# A nanobody against the helix and strand surface of a UPF0213 protein

The site in question mixes two kinds of chemistry. Greasy leucine, isoleucine and methionine side chains from helices and strands lie among glutamines, an arginine and exposed main chain. A binder has to cover the nonpolar surface without burying polar groups that then lack a partner. The target is the UPF0213 protein SAMN05421784_10485 from Enterobacterales, possibly just one domain of it, and the binder is a 113-residue nanobody.

Target sequence: MNIKESNWYIYLIRTQSGSLYTGITTDISRRLMQHASGKGAKALRGKGPLILVYQSLVKDRETALKVEYRIKKLSKRQKERLIMLQPLCITTYLVTFGLSEKFLTQSVNP

Starting nanobody: QVQLVESGGGLVQPGRSLRLSCAASGYTISGRIAAWYRQAPGKQRELVASIYRGDSTAYADSVKGRFTISRDNGKNTVYLQMNSLKPEDTAVYYCNVGALNYWGQGTQVTVSS

The two are predicted to dock like this:
């Protein structure tokens, strides 16, 4: 029996070149340190300094994986908008983002 | 124009304290990710402490229990309280607000007998 729930986070990192990396972790500080030392994701090696530009708590690992997948499919512009807006809850943002996009694409309001 | 200005560094003896400030202008830090990094000569710039939405903080293992990140939304300023300073804390300290993609000039902290 697990007495404590693990906290899961979604996060985005900006590299020196301005590219964006999406990841999930239970410990932002540890993971960012791993990336900075070259012990983390291969894609981030040599790309420092790395800047944590977004994080959001998610309820569990399964949610984190789903959110990570959704964010990785966003365009660079959509990721930059997410970063600019800094939503408190990423899952709420992704739901309302989809609804907002539907209203904009319909473009007809009474 | 967005501007970040770090201050509060200096030369201090081991065991003493310093408080670093990072004043932001042209950008509101309330509800944003902010962090302190440091870089010693010949070493990589490393994360020291971060703060998100006022509640979440994270610290490098080497500074846990000694350093505290905080912010004052009224002054639009991020702080790093550094207690029990050690010679290995000697570095240039940089503030970063994560939604912005740039660094200030930094502030030098030197801990020496």
């Amino acid at each position: 029996m697990n007495i404590k729930e693990s906290n899961w986070y979604i996060y985005l990192i900006r590299t020196q070149s301005g590219s964006l990396y999406t990841g999930i972790t239970t410990d932002i500080s540890r993971r960012l340190m791993q990336h900075a030392s070259g012990k983390g994701a291969k894609a981030l090696r040599g790309k420092g300094p790395l800047i944590l530009v977004y994080q959001s708590l998610v309820k569990d690992r399964e949610t984190a994986l789903k959110v990570e997948y959704r964010i990785k499919k966003l365009s660079k512009r959509q990721k930059e908008r997410l970063i600019m807006l800094q939503p408190l809850c990423i899952t709420t943002y992704l739901v309302t983002f989809g609804l907002s996009e539907k209203f904009l694409t319909q473009s007809v309001n009474p | 124009q967005v501007q970040l200005v770090e201050s509060g560094g200096g030369l201090v003896q081991p065991g003493r304290s310093l408080r670093l400030s990072c004043a932001a202008s042209g950008y509101t830090i309330s509800g944003r990710i902010a962090a302190w990094y440091r870089q010693a000569p010949g070493k990589q710039r490393e994360l020291v402490a971060s703060i998100y939405r006022g509640d979440s903080t994270a610290y490098a293992d080497s500074v846990k229990g000694r350093f505290t990140i905080s912010r004052d939304n009224g002054k639009n300023t991020v702080y790093l309280q550094m207690n029990s300073l050690k010679p290995e804390d000697t570095a240039v300290y940089y503030c970063n607000v994560g939604a912005l993609n740039y660094w200030g000039q930094g502030t030098q902290v030197t801990v020496s007998s």

Residues are numbered sequentially along each chain, without an antibody numbering scheme. All structures and effects on binding here are computed, and none has been measured. Each round makes one or more substitutions in the parent, meaning the best design so far.

## The binder surface opposite the target's strand

Round 1 makes G98Q in CDR3, where the glycine only grazes target I51, L52 and V53. The model estimates that it weakens binding. The variant has no reliable pose, so its contacts cannot be read. Glycine may be what lets the loop lie close to the strand.

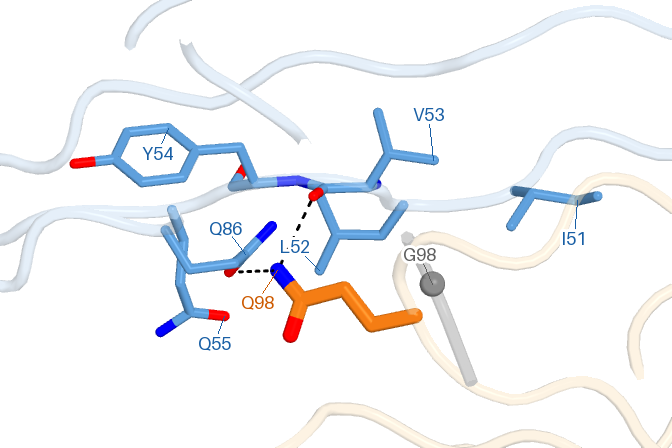
G98Q near target I51, L52 and V53, with the old side chain in gray, the new one in orange and target residues in blue. Only one of the repeated predictions is pictured each time, with dashes for its possible hydrogen bonds; the discussion ignores those that don't recur across predictions.

Round 2 makes S50A in CDR2, at a serine with no consistent target contact. Predicted affinity declines from the parent's, and the placement of the nanobody becomes uncertain. The contacts do not explain this, though the hydroxyl might support the binder's own structure.

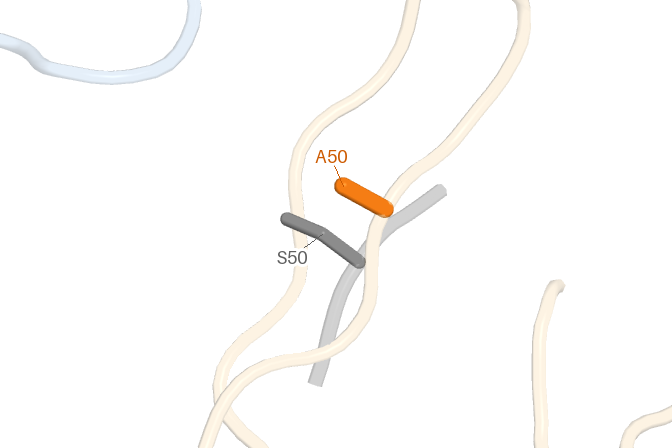
S50A, with no target residue near enough to be drawn.

Round 3 makes A99W in CDR3, where the alanine brushes target I83 and Q86. This is predicted to be detrimental, and no convincing complex emerges. An indole is probably too large for the space beside those residues.

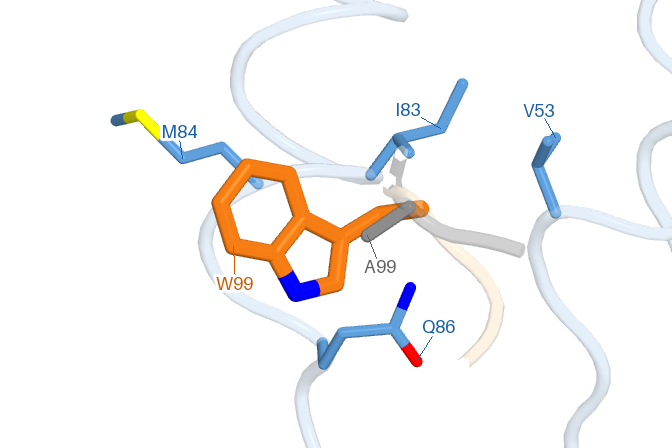
A99W beside target V53, I83, M84 and Q86.

Round 4 makes G98E, again at the glycine skimming target I51 to V53. The model expects weaker binding and cannot settle on a pose. Since neutral glutamine and charged glutamate both lose, I suspect added bulk or lost backbone freedom more than charge.

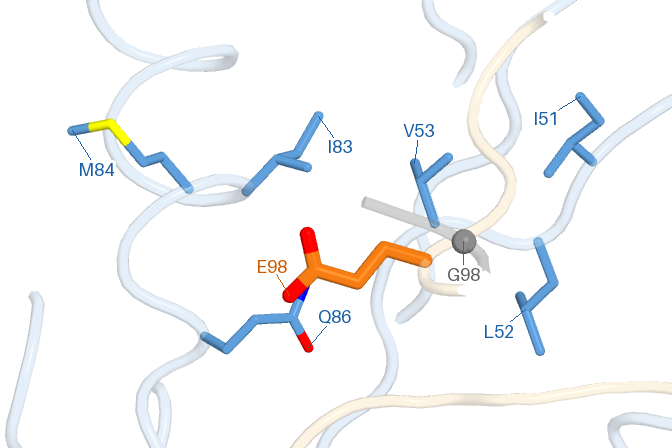
G98E, laid onto the parent's pose, near target I51, L52, V53 and Q86.

Round 5 makes R53W in CDR2, where the arginine lightly touches the target loop at Q86, P87 and L88. Computed affinity falls below the parent's, with no trustworthy pose. A rigid ring may suit this partly polar edge less well than a flexible, hydrogen-bonding chain.

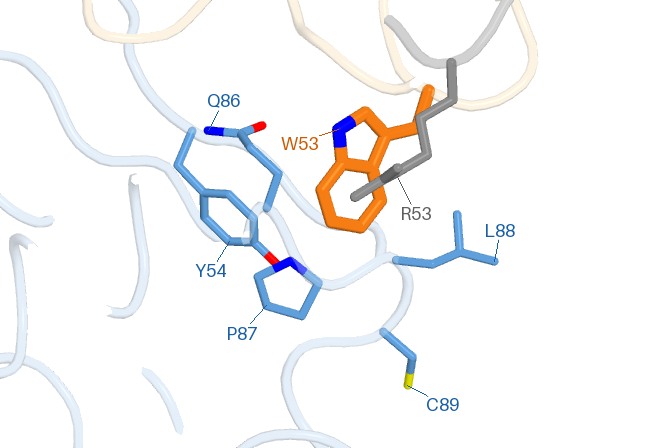
R53W, laid onto the parent's pose, beside target Q86, P87 and L88.

Round 6 makes I33A in CDR1, where the isoleucine packs against target L52, Y54 and Q55. The change is predicted to hurt binding, and the complex is no longer well defined. A methyl group presumably cannot fill the space that isoleucine occupies against the strand.

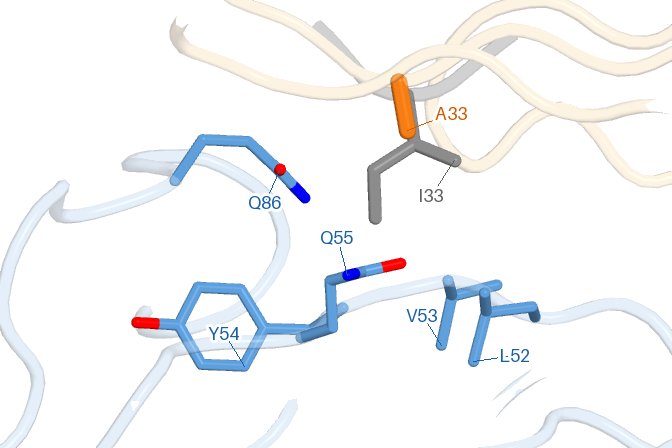
I33A, laid onto the parent's pose, opposite target L52, Y54 and Q55.

Round 7 makes I33T/Y52R, changing that same isoleucine along with the CDR2 tyrosine that rests on target Q55. The model estimates diminished binding and offers no dependable pose. Both substitutions put more polar groups at packing positions, but their effects cannot be separated.

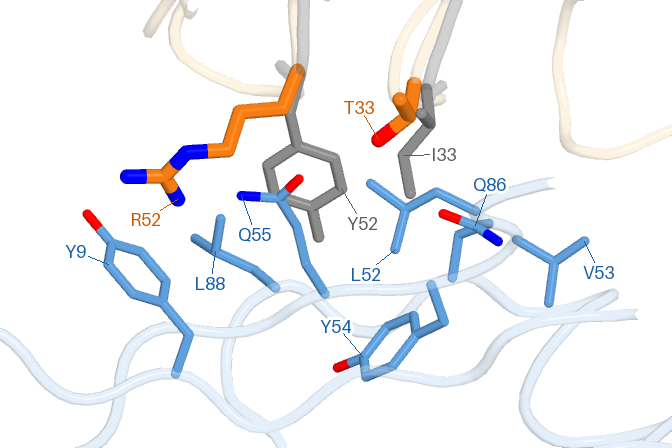
I33T/Y52R, laid onto the parent's pose, near target L52, Y54 and Q55.

## CDR3 and CDR2 at the flanks of the site

Round 8 makes N96L/N101R in CDR3, where N96 lies against target I51 and N101 against target R14. Predicted affinity drops, and the binding geometry is unresolved. Arginine facing arginine could be repulsive, although this pair alone cannot assign blame.

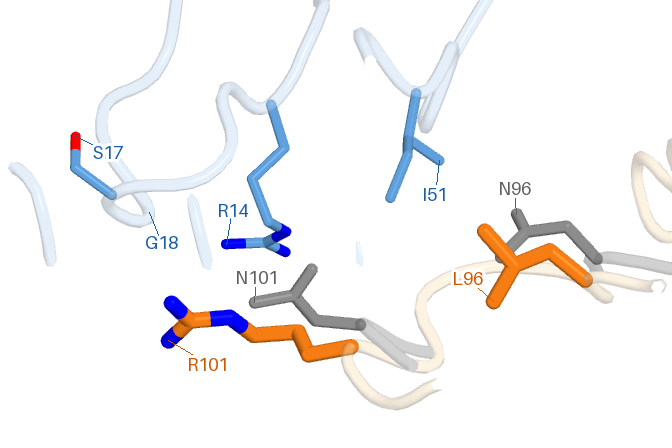
N96L/N101R near target R14 and I51.

Round 9 makes R53I, at the arginine on the fringe of target Q86, P87 and L88. It is expected to be unfavorable for binding, and again the pose is uncertain. Two quite different hydrophobes have now lost here, which suggests that arginine's polarity or reach matters.

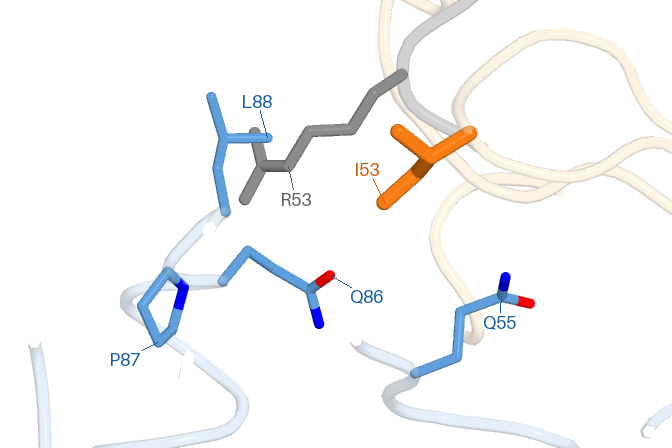
R53I near target Q55, Q86, P87 and L88.

Round 10 makes N96L alone, replacing the asparagine against target I51. The model estimates weaker binding, without a credible complex. Leucine beside isoleucine looks reasonable on paper, so the contacts do not explain the loss; the amide may help hold CDR3 in shape. The parent is still the starting design.

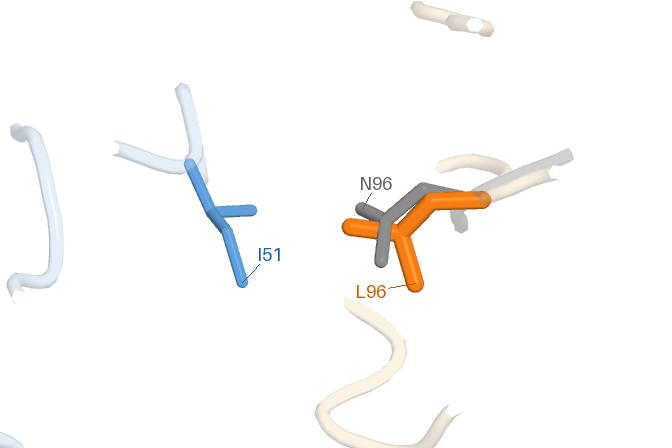
N96L beside target I51.

## CDR1 and CDR2 across the site

Round 11 makes R32A in CDR1, where the arginine makes only glancing contact with target Q86. Predicted affinity rises sharply, and this variant becomes the parent. The alanine has no steady contact of its own, so the benefit probably comes from removing a long, charged chain that hinders seating. In the new model, binder Y52 lies against the target helix, and binder A99 packs on target Q86.

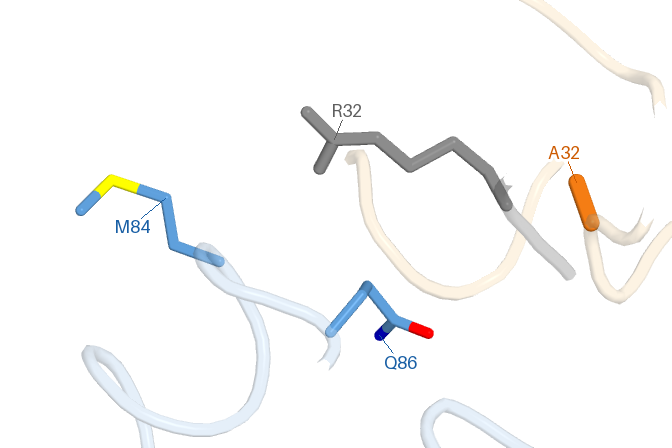
R32A near target M84 and Q86.

Round 12 makes I33A/Y52W. Binder I33 still packs on target L52, Y54 and Q55, while binder Y52 now covers target I28, S29, L32 and L52. The pair is predicted to be strongly detrimental, and no reliable pose remains. I33A already lost on its own in round 6, making it the natural suspect, but this round says little about the tryptophan.

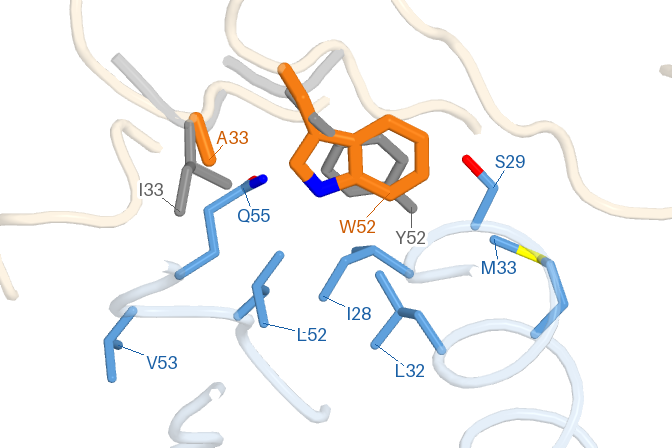
I33A/Y52W, laid onto the parent's pose, near target I28, S29, L32, L52 and Q55.

Round 13 makes A58R/Y59E in CDR2. The alanine sits against target S29 and M33, and the tyrosine just reaches M33. The model estimates a large loss of binding. R58 only grazes those two helix residues, and E59 has no steady contact.

The damage spreads to other binder residues: Y37 loses its packing on target P49, L47 loses target L32, and T57 loses its backbone hydrogen bond to target S29. This looks like the binder being pushed off the helix, perhaps by bulk at 58, though either new charge could contribute.

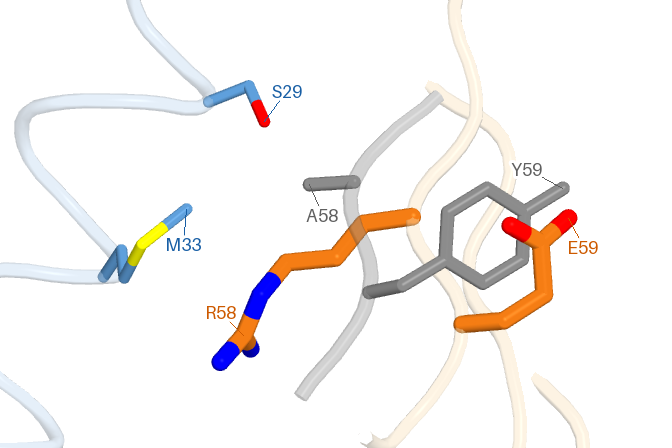
A58R/Y59E beside target S29 and M33.

## CDR3 beside target Q86 and R14

Round 14 makes A99G, removing the methyl group that packs on target Q86. Computed affinity falls steeply, and the pose becomes uncertain. Glycine gives up that contact and may loosen the loop. With tryptophan also unfavorable, the position seems to want a small side chain.

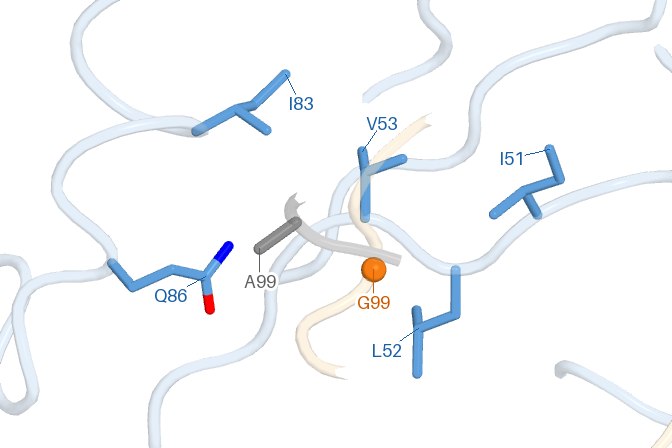
A99G near target V53, I83 and Q86.

Round 15 makes N101R alone, at the asparagine resting on target R14. It is predicted to be very damaging to binding, and the model finds no firm placement. Two positive charges in close quarters are the simplest explanation. Both halves of round 8 have now lost separately, albeit on different parents.

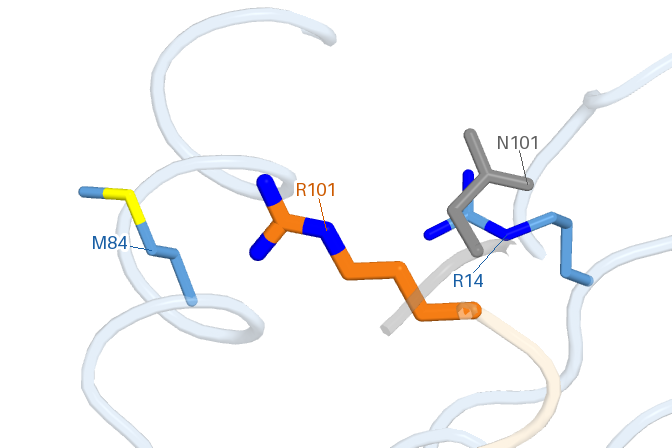
N101R, laid onto the parent's pose, near target R14 and M84.

## CDR2 between the helix and the strand

Round 16 makes Y52W alone, at the tyrosine spanning target I28, S29, L32 and L52. The model estimates much stronger binding, and the variant becomes the parent. The tryptophan keeps target I28, S29 and L52, and trades L32 for Q55. Binder I33 exchanges target Q55 for V53, and binder R53 loses a hydrogen bond to target Q86.

This largely nonpolar patch may prefer a side chain without tyrosine's hydroxyl. The result also clarifies round 12, whose variant differs from this one only by I33A: the isoleucine is needed for the predicted gain.

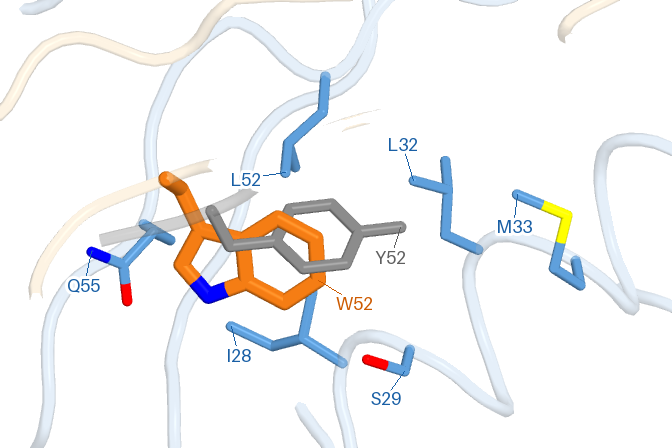
Y52W among target I28, S29, L32, L52 and Q55.

Round 17 makes W52L/Y59M. The tryptophan packs on target I28, S29, L52 and Q55, and the tyrosine is in marginal contact with target M33. Predicted affinity improves over the parent's, and both substitutions are carried forward. Binder L52 keeps only target I28 and S29, while M59 touches target M33 as lightly as the tyrosine did.

Binder I33 returns from target V53 to Q55, and binder R53 now packs on Q55 and forms a backbone hydrogen bond to it. The smaller leucine may let CDR2 approach the strand while keeping the helix contact nonpolar. Neither substitution is tested alone, however, so the credit belongs to the pair.

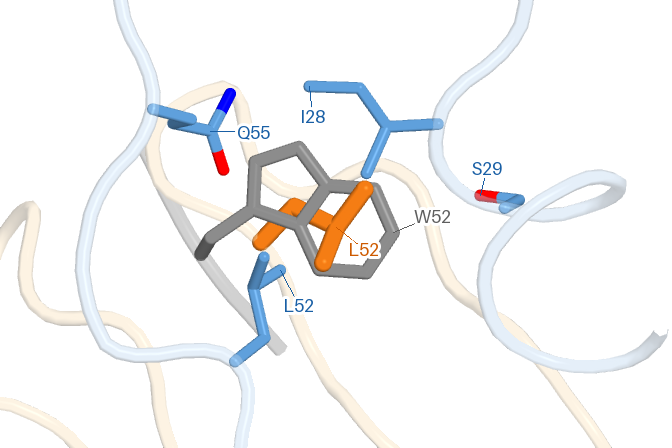
W52L near target I28, S29, L52 and Q55.

Round 18 makes I33K/R53K. The isoleucine packs on target L52, Y54 and Q55; the arginine packs on target Q55 and L88 and hydrogen-bonds with the Q55 main chain. The combination is predicted to be strongly detrimental, leaving no well-defined complex. Burying a lysine charge at 33 is a plausible cause, but lysine may also be a poor stand-in for arginine at 53.

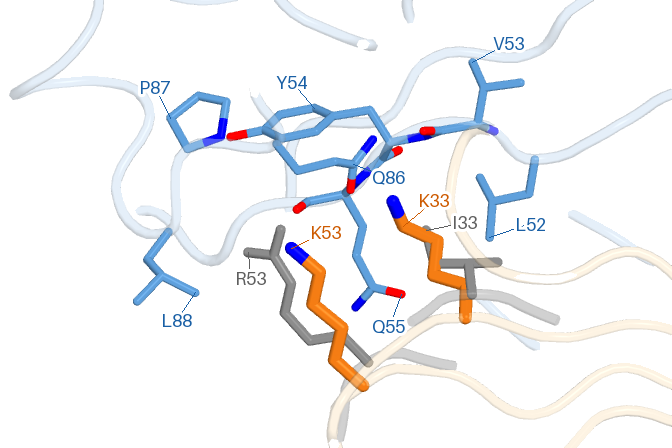
I33K/R53K, laid onto the parent's pose, near target L52, Y54, Q55 and L88.

## What the target wants from a binder

The best design is the one from round 17, which differs from the start by R32A/Y52L/Y59M. It is predicted to bind far better than the starting nanobody, and its interface is modelled with confidence.

Final nanobody: QVQLVESGGGLVQPGRSLRLSCAASGYTISGAIAAWYRQAPGKQRELVASILRGDSTAMADSVKGRFTISRDNGKNTVYLQMNSLKPEDTAVYYCNVGALNYWGQGTQVTVSS

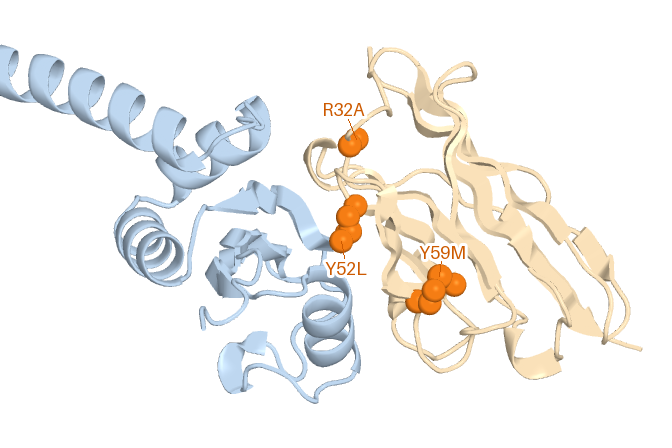
The final complex, with the target in pale blue, the binder in pale orange and side chains that differ from the start as orange spheres.

The predictions favor a hydrophobic anchor at binder 33, where isoleucine covers target L52, Y54 and Q55; every variant that replaces it loses. At binder 52 they favor a nonpolar side chain against target I28 and S29, either tryptophan or, in company with M59, leucine. Arginine is preferred at binder 53, where it lies along target Q55 and L88.

Around these, the models favor small residues in the binder: alanine at 32, glycine at 98, alanine at 99 against target Q86 and, less certainly, alanine at 58 against target S29 and M33. They also favor keeping binder S50 and the neutral amides N96 and N101, the latter two facing target I51 and R14.

The rest of the interface is untested by substitution. Binder Y37 and R45 pack on target P49, and Y37 also packs on target L50 and hydrogen-bonds to its backbone. Binder L47 covers target L32, M33 and A36, W103 meets target I51, and the T57 backbone bonds to target S29.

The predictions argue against bulk at binder 32, 98 and 99, a positive charge opposite target R14, and the charged pair tried at binder 58 and 59. They also discourage adding hydrophobes simply because a greasy target residue is nearby, as at binder 53 and 96.